Variants of an antibody Fv against a DUF1488 domain-containing protein

The target was a DUF1488 domain-containing protein from Pseudomonadota.

Target sequence: MEIKFEKKEAYDINNEGLLFDALVDGEKVTCVATREALWEGLEGDQVLSLQAAFEAGQERIQDAARVLIADGVQRSHGLEDLPQPVVVKRAHIAVV

Starting Fv, numbered sequentially along each chain: VH: QITLKESGPTLVKPTQTLTLTCTVSGFSLTEYVVHWIRQPPGKALEWLGVIGRKGATEYNAAFMSRLTITKDNSKNQVVLTMNNMDPVDTATYYCARSLKPYPVLDYWGQGTLVTVSS VL: DIQMTQSPSSLSASVGDRVTITCKASQDILLFLAWYQQKPGKAPKLLIYDASNRFTGVPDRFSGSGYGTDFTFTISSLQPEDIATYFCQQGYDSSWTFGQGTKLEIK

This is the structural model for those sequences.
Amino acid sequence: MEIKFEKKEAYDINNEGLLFDALVDGEKVTCVATREALWEGLEGDQVLSLQAAFEAGQERIQDAARVLIADGVQRSHGLEDLPQPVVVKRAHIAVV
Amino acid sequence: QITLKESGPTLVKPTQTLTLTCTVSGFSLTEYVVHWIRQPPGKALEWLGVIGRKGATEYNAAFMSRLTITKDNSKNQVVLTMNNMDPVDTATYYCARSLKPYPVLDYWGQGTLVTVSS
Amino acid sequence: DIQMTQSPSSLSASVGDRVTITCKASQDILLFLAWYQQKPGKAPKLLIYDASNRFTGVPDRFSGSGYGTDFTFTISSLQPEDIATYFCQQGYDSSWTFGQGTKLEIK
Repeated sequence: MEIKFEKKEAYDINNEGLLFDALVDGEKVTCVATREALWEGLEGDQVLSLQAAFEAGQERIQDAARVLIADGVQRSHGLEDLPQPVVVKRAHIAVV
Repeated sequence: QITLKESGPTLVKPTQTLTLTCTVSGFSLTEYVVHWIRQPPGKALEWLGVIGRKGATEYNAAFMSRLTITKDNSKNQVVLTMNNMDPVDTATYYCARSLKPYPVLDYWGQGTLVTVSS
Repeated sequence: DIQMTQSPSSLSASVGDRVTITCKASQDILLFLAWYQQKPGKAPKLLIYDASNRFTGVPDRFSGSGYGTDFTFTISSLQPEDIATYFCQQGYDSSWTFGQGTKLEIK
């Protein structure tokens, strides 16, 4: 499973976070990094803007998203059944 | 009970350095960030800067050459230092804390008027 | 810096009136817009965060709306204790900015 990420300048009101896209074997999966994950889960603190916190912590956010997508695909019997958006929370940043 | 209180001199001469102390109660500086804001008489609020939970700082670019924010977590104190004061810096100075995880200020100190004159 | 422009600069209204104040950002700030109330000689108090959410203890007559660049603050039925100056504030970028304020008076 090959996963690439794309930048997106959008906010998800319902999940309170910044949207980004994953390309999972070329198929788009919508992801969100919550403001709590960005401002409290990353070491950048609430001093940075939300976008700057995302950019500074991008690798850890993307790593957490890879784990969530892989697990979600297993649980949902395939990518087309994967619930979206994939929500990266503070707890997911803290793991691995 | 969450409180913030600004203390320091109320009269400063031009070219002098201003030092203001914000003493906080009811929350930990290891968990919440504190901002400094000022308001010239009859004018808009001006954001000065912020010190984060782990001590990182960000400053308004217009003031960054003469502005320093530090803190002592154990004393519940955040300190603003502003060099080379000028009469245009006459303002009420506030400290305030952020509402987690929102980029807004939920509790403010009462403010202290600092007058810069000869 | 992101400029925040409020309209009107001052406003006079009667008790019971509906009051509307607008705030325009010089660029897209998503929903990162707050409204504060400041009474003479007092520090500002947070009323609205994320454009439309009332802060704890804020009466229902205060509301906000908007997304992007155009934001509205409303007092549905003006009360005598609402005499104050009202400010918007953007928290979208790392350098926060405030509107110039709207002074509200009772006729």

All structures and effects on binding described here were computational predictions, not measurements.

1. Light F to T at position 32 was predicted to bind far worse than the starting design. The ring had rested against target Y11 and L50, and with threonine the model could not place the antibody reliably. A small polar side chain probably covered too little of that hydrophobic patch.

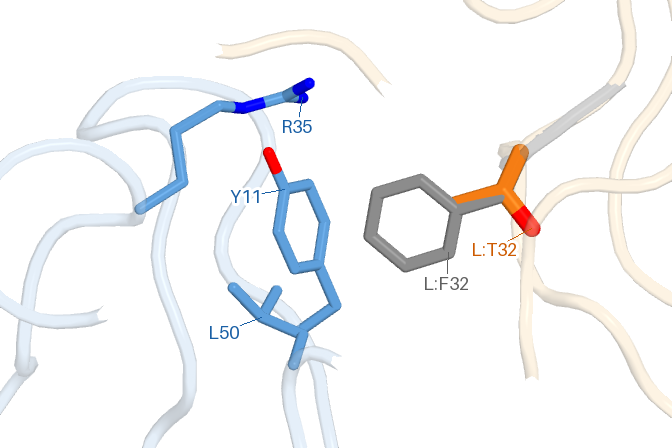
Light F to T at position 32, overlaid on the earlier pose, with the old side chain gray, the new one orange and target Y11, R35 and L50 blue. The close-ups each come from a single predicted structure, whose polar contacts are dashed; some don't hold up in repeat predictions, and the text doesn't count them.

2. Light D to Q at position 50 made binding much less likely, by the model. The aspartate had formed a salt bridge with target R35, and the variant had no dependable pose. Glutamine can hydrogen bond but is neutral, which suggested that the charge mattered.

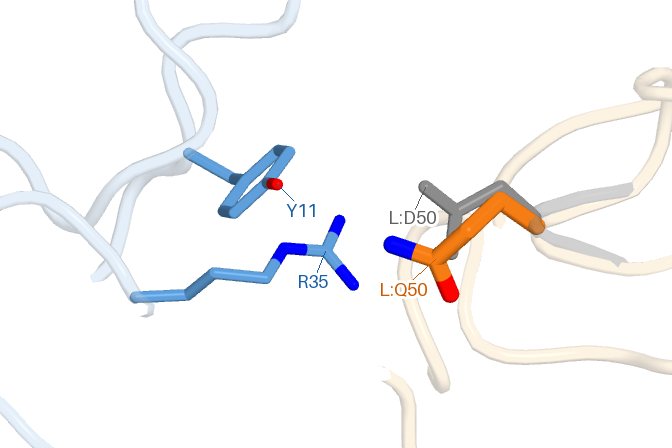
Light D to Q at position 50, overlaid on the earlier pose near target Y11 and R35.

3. Light F to Y at position 32 greatly underperformed in silico. Although the ring was kept, no convincing complex emerged. The added hydroxyl may have been too polar or too large for the space beside target Y11 and L50.

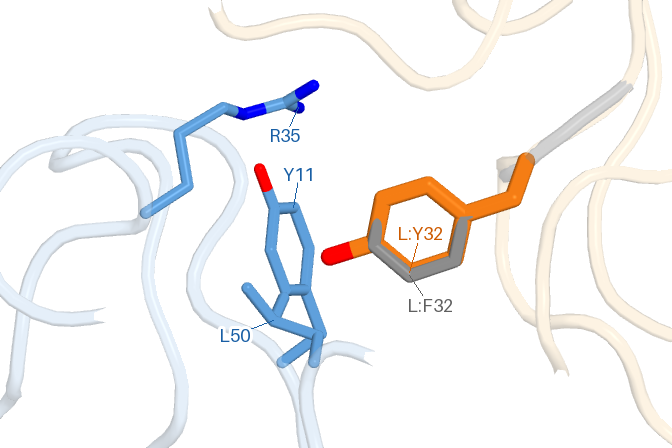
Light F to Y at position 32, overlaid on the earlier pose near target Y11, R35 and L50.

4. Heavy G to A at position 52 left predicted binding about the same. This CDR-H2 glycine had only grazed target D45 and V47, whereas alanine packed against D45. Nearby, heavy V33 shifted from target Q46 to D45, and heavy K54 traded its backbone hydrogen bond to target D45 for contact with E43. The gains and losses seemed to cancel, and the edit was not kept.

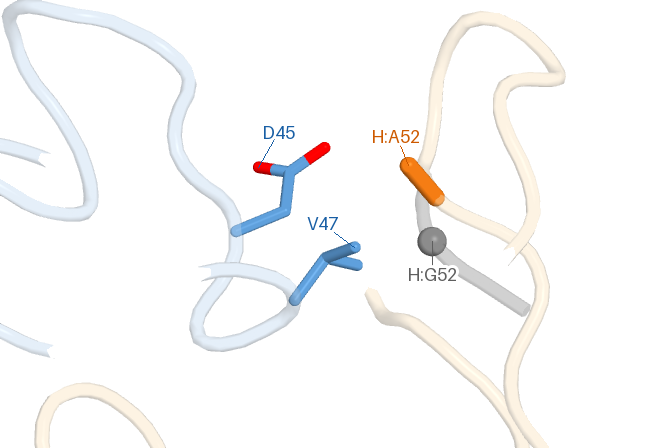
Heavy G to A at position 52, with target D45 and V47.

5. Heavy K to N at position 100 was expected to hurt binding severely. The CDR-H3 lysine had only brushed target E40 and Q46, yet the variant could not be placed with confidence. Such light contacts did not explain the drop, though longer-range attraction to the acidic target surface may have been lost.

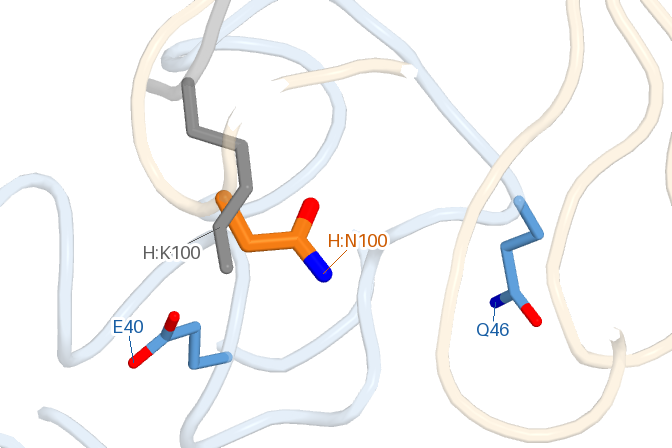
Heavy K to N at position 100, with target E40 and Q46.

6. Heavy G to M at position 52, together with light L to W at position 31, was predicted to bind far worse. The glycine had lain near target D45 and V47, and the leucine against target Y11. No reliable pose remained. Either larger side chain could have crowded the interface, and their effects could not be separated.

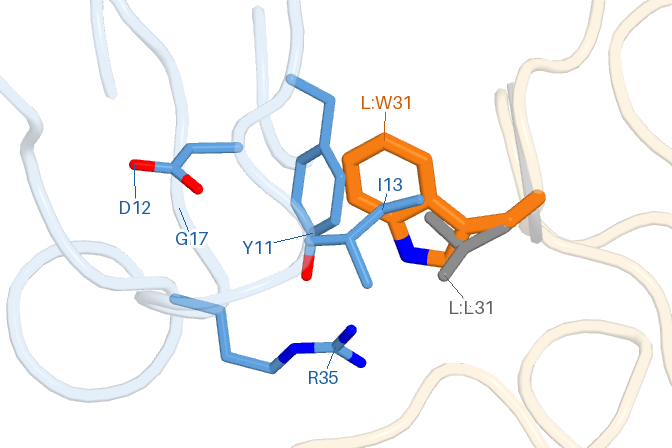
Light L to W at position 31, overlaid on the earlier pose near target Y11, D12, I13 and R35.

7. Light F to M at position 32 performed about as well in silico as the running best, still the starting design, and was not kept. Methionine retained contact with target L50 but not Y11. Among other shifts, heavy S98 gained a hydrogen bond to target Q46, and light Y92 left target Q51. Set beside threonine and tyrosine, this suggested that position 32 needed nonpolar bulk more than an aromatic ring.

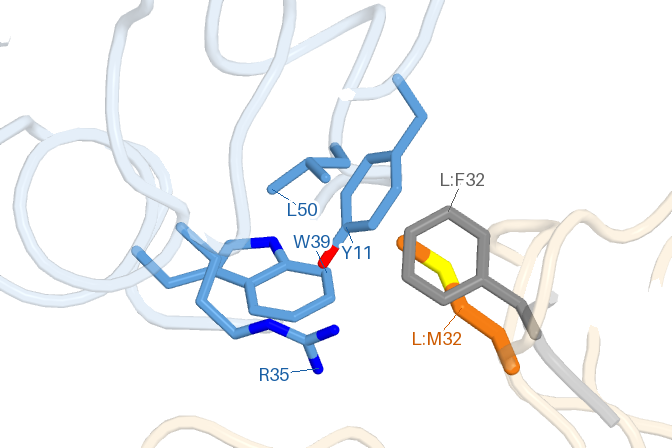
Light F to M at position 32, with target Y11, R35, W39 and L50.

8. With heavy S to M at position 98, the modelled interface improved, and the variant became the running best. The CDR-H3 serine had made no consistent contact with the target, while methionine reached target W39. Its long, flexible side chain probably filled unused space beside the indole ring.

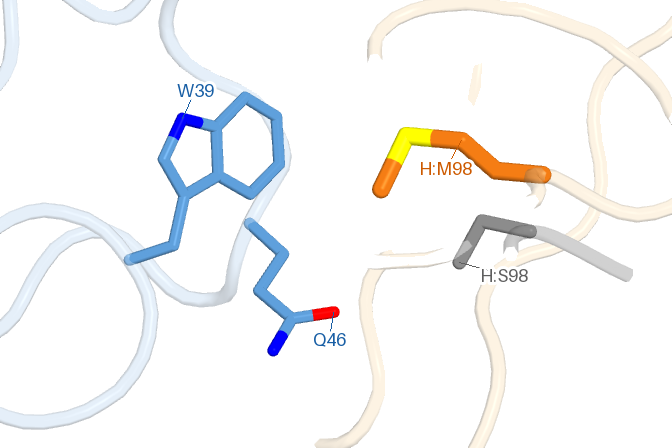
Heavy S to M at position 98, with target W39 and Q46.

9. Heavy P to V at position 101, with light D to E at position 50, underperformed the running best in silico. Valine kept the proline's packing and backbone hydrogen bond with target R35 but lost target W39. Glutamate preserved the salt bridge to target R35 and added a hydrogen bond to target Y11, but came close to the like charge of target E16. Lost packing, repulsion or both may have outweighed the new contacts, which included some around CDR-H2.

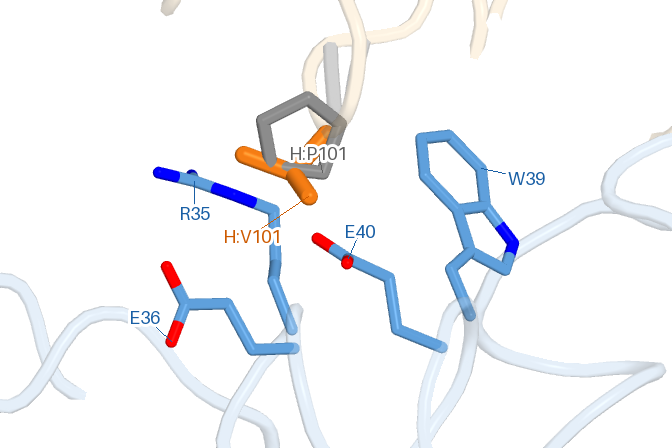
Heavy P to V at position 101, with target R35, E36, W39 and E40.

10. Heavy P to L at position 101 was predicted to bind better and was carried forward alongside heavy M98. Leucine kept the backbone hydrogen bond to target R35 and the packing against R35 and W39, and it extended to E40. Heavy R53 also gained a hydrogen bond to the backbone of target W39, and heavy M98 met target Q46. The longer side chain appeared to cover this target helix more fully.

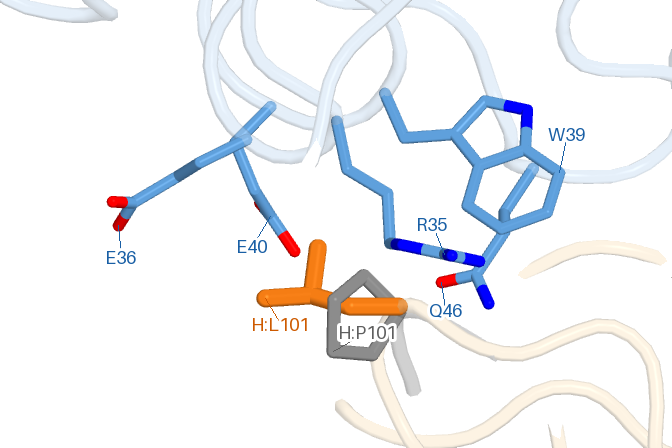
Heavy P to L at position 101, with target R35, E36, W39, E40 and Q46.

11. Heavy M to D at position 98 was less likely to bind, by the model. Methionine had lain against target W39 and Q46, but aspartate only skimmed Q46. Heavy R53 gained a hydrogen bond to target Q46 but lost its salt bridge with target E40. A short acidic side chain probably lacked the reach, and may also have suited this acidic region poorly.

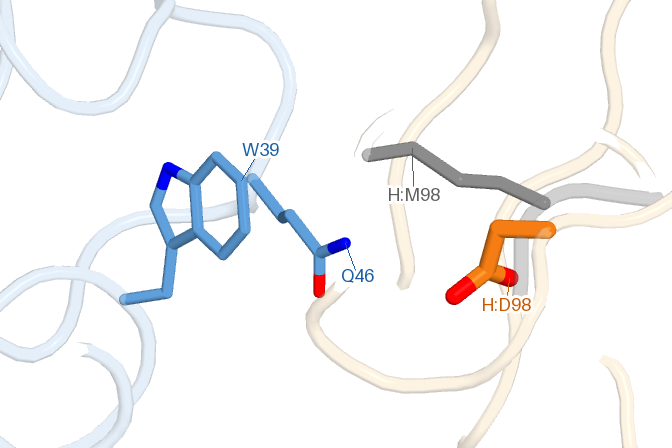
Heavy M to D at position 98, with target W39 and Q46.

12. With heavy G to Y at position 52 and light L to E at position 31, the modelled interface deteriorated sharply. No trustworthy pose was found. Tyrosine may not have fitted where glycine had approached target D45 and V47, or glutamate may have been a poor substitute for leucine against target Y11. Neither edit was tested alone.

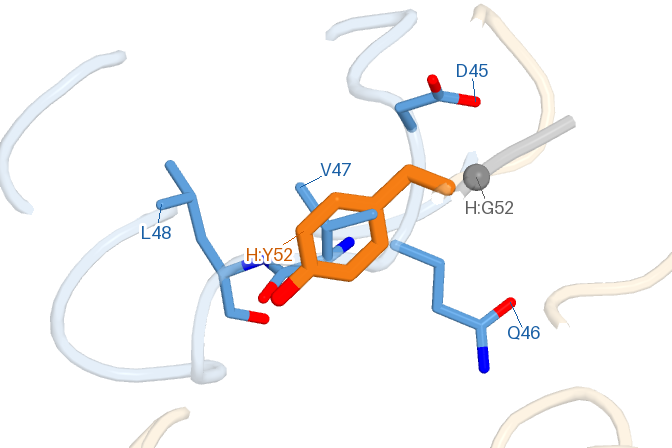
Heavy G to Y at position 52, overlaid on the earlier pose near target D45, Q46, V47 and L48.

13. Heavy V to Y at position 33, combined with heavy K to Q at position 100, was expected to hurt binding greatly. The CDR-H1 tyrosine packed against target Q46 and V47, where valine had made only glancing contacts, while glutamine lost the lysine's faint contact with target Q46. Heavy R53 and M98 both parted from target W39, and light S94 lost a hydrogen bond to the backbone of target S49. The result fitted a need for the lysine, as in variant 5, but the tyrosine could also have displaced its neighbours.

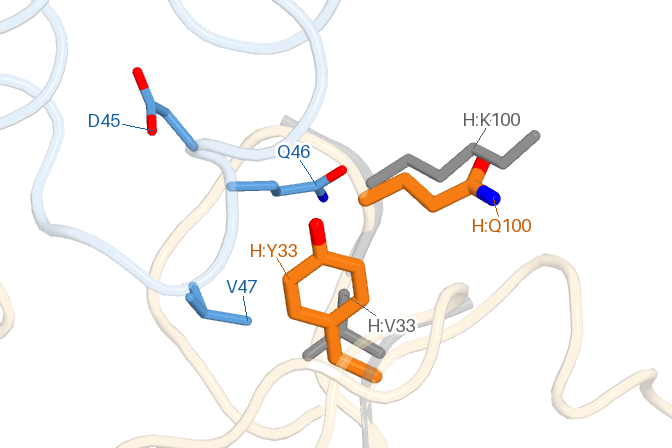
Heavy V to Y at position 33 and heavy K to Q at position 100, with target D45, Q46 and V47.

14. Heavy K to H at position 54 and light L to Y at position 31 together made binding far less likely, by the model. Histidine kept the contacts with target D45 but dropped the lysine's hydrogen bond to the backbone of target E43. Tyrosine stayed against target Y11 and added I13. Elsewhere, heavy R53 lost its salt bridge with target E40, and light Y67 its hydrogen bond to the backbone of target Y11. Weaker polar pairing may have been responsible, though neither edit could be singled out.

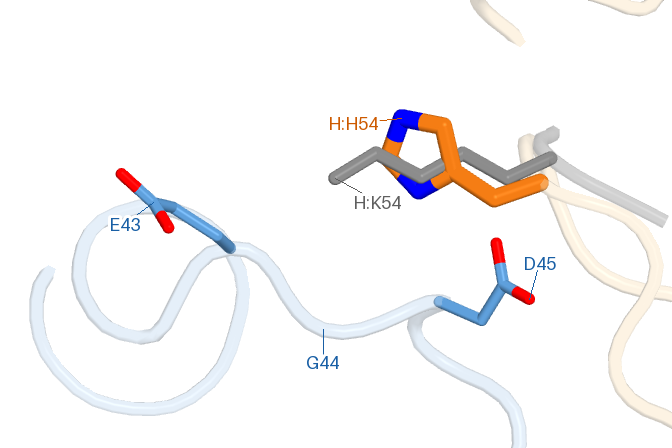
Heavy K to H at position 54, with target E43, G44 and D45.

15. Heavy M to R at position 98, with light L to F at position 30, outperformed the running best in silico, and both edits were kept. Arginine preserved the packing against target W39 and Q46 and added a hydrogen bond to the Q46 backbone, as a long side chain with a polar tip can. Phenylalanine extended the CDR-L1 contact from target A10 and Y11 to E9. Heavy R53 gained a main-chain hydrogen bond with target D45, while some contacts went, including that of heavy Y102 with target E16. The gain could have come from either edit or both.

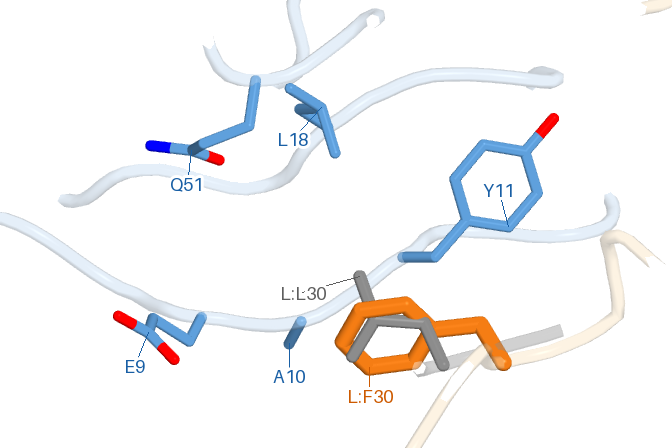
Light L to F at position 30, with target E9, A10, Y11, L18 and Q51.

16. Heavy I to W at position 51, with heavy P to W at position 103, was predicted to bind much worse. Position 51 scarcely reached target V47 before or after. At position 103, tryptophan kept target W39 and spread onto V47, L48 and S49, but heavy R98 lost target W39 and heavy L101 lost target E40. The added bulk may have disrupted CDR-H3 despite making more contacts of its own, though harm from position 51 could not be excluded.

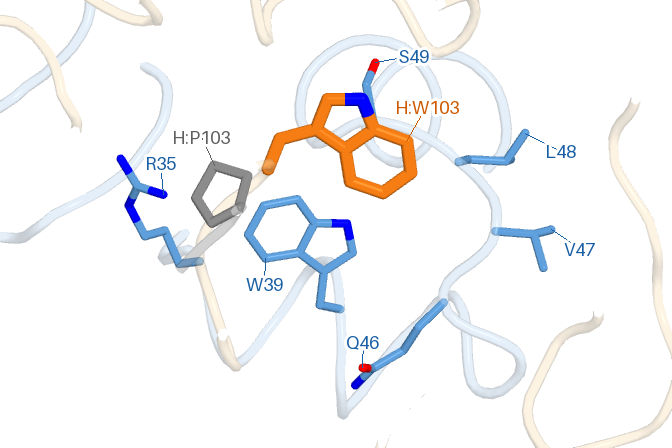
Heavy P to W at position 103, with target W39, V47, L48 and S49.

17. After heavy L to G at position 101, the modelled interface deteriorated. The backbone hydrogen bond to target R35 survived, but packing against target R35, E36 and E40 vanished, and light F30 lost target E9. Together with variant 10, this suggested that the leucine side chain itself contributed, although glycine may also have loosened the loop.

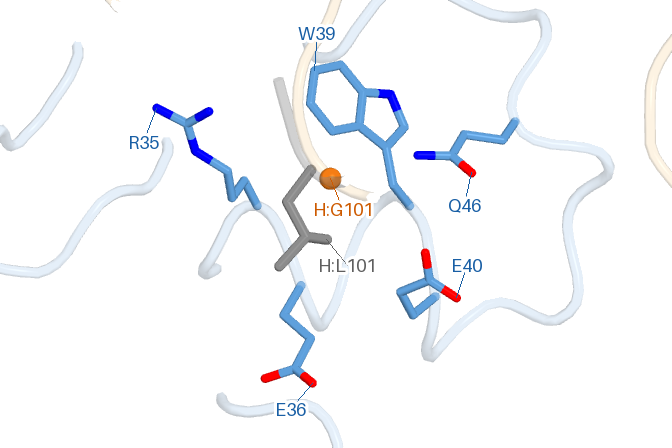
Heavy L to G at position 101, with target R35, E36, W39 and E40.

18. Heavy R to H at position 98 underperformed in silico. Histidine packed against target Q46 and hydrogen bonded to it, but lacked the arginine's contacts with target W39 and the Q46 backbone. Heavy R53 also lost its main-chain pairing with target D45. Like serine and aspartate, histidine was probably too short to span target W39 and Q46.

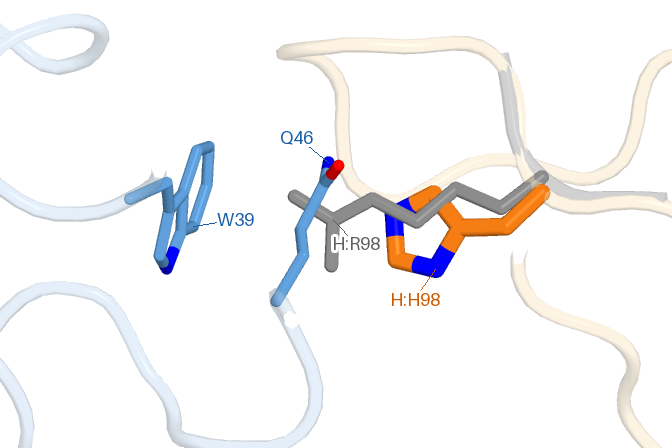
Heavy R to H at position 98, with target W39 and Q46.

Variant 15 was the best overall, with a confidently modelled interface, and was predicted to bind far better than the starting design. Its net edits were heavy S to R at position 98, heavy P to L at position 101 and light L to F at position 30.

Final Fv: VH: QITLKESGPTLVKPTQTLTLTCTVSGFSLTEYVVHWIRQPPGKALEWLGVIGRKGATEYNAAFMSRLTITKDNSKNQVVLTMNNMDPVDTATYYCARRLKLYPVLDYWGQGTLVTVSS VL: DIQMTQSPSSLSASVGDRVTITCKASQDIFLFLAWYQQKPGKAPKLLIYDASNRFTGVPDRFSGSGYGTDFTFTISSLQPEDIATYFCQQGYDSSWTFGQGTKLEIK

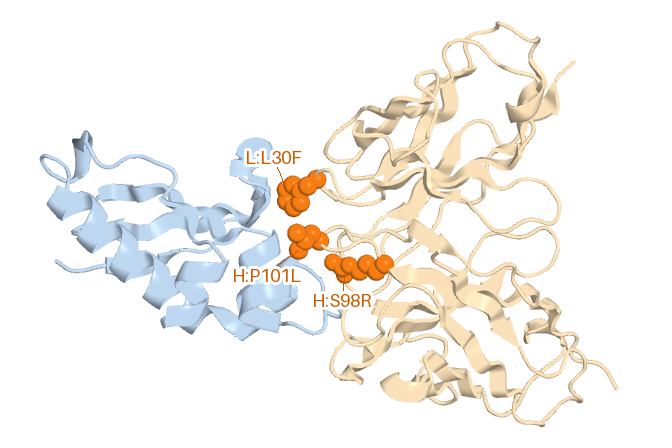
The final complex, with the target pale blue, the binder pale orange and the side chains that differed from the start as orange spheres.

The predictions favored a CDR-H3 that covered target R35, W39 and E40 and reached Q46 in the adjoining loop. That meant a long side chain at heavy position 98, methionine or arginine, and leucine at heavy position 101, with heavy Y102 and P103 lying against target R35 and W39. They also favored keeping heavy K100 despite its sparse contacts. In CDR-H2, the backbone from heavy R53 to A56 held target D45, and heavy R53 paired with target E40, although that arginine was never varied.

On the light chain, the model preferred an acidic residue at position 50 opposite target R35, with aspartate the best supported, and a sizeable nonpolar residue, phenylalanine or methionine, at position 32 against target L50. Hydrophobic light F30 and L31 covered target Y11, though neither position was edited alone.

The predictions argued against threonine or tyrosine at light position 32, removing the charge at light position 50 or heavy position 100, and shortening heavy positions 98 or 101. Alanine was tolerated at heavy position 52. Bulky replacements there, at heavy positions 33, 51 and 103, and at light position 31 appeared only in paired edits predicted to bind far worse, which made each suspect without establishing individual blame.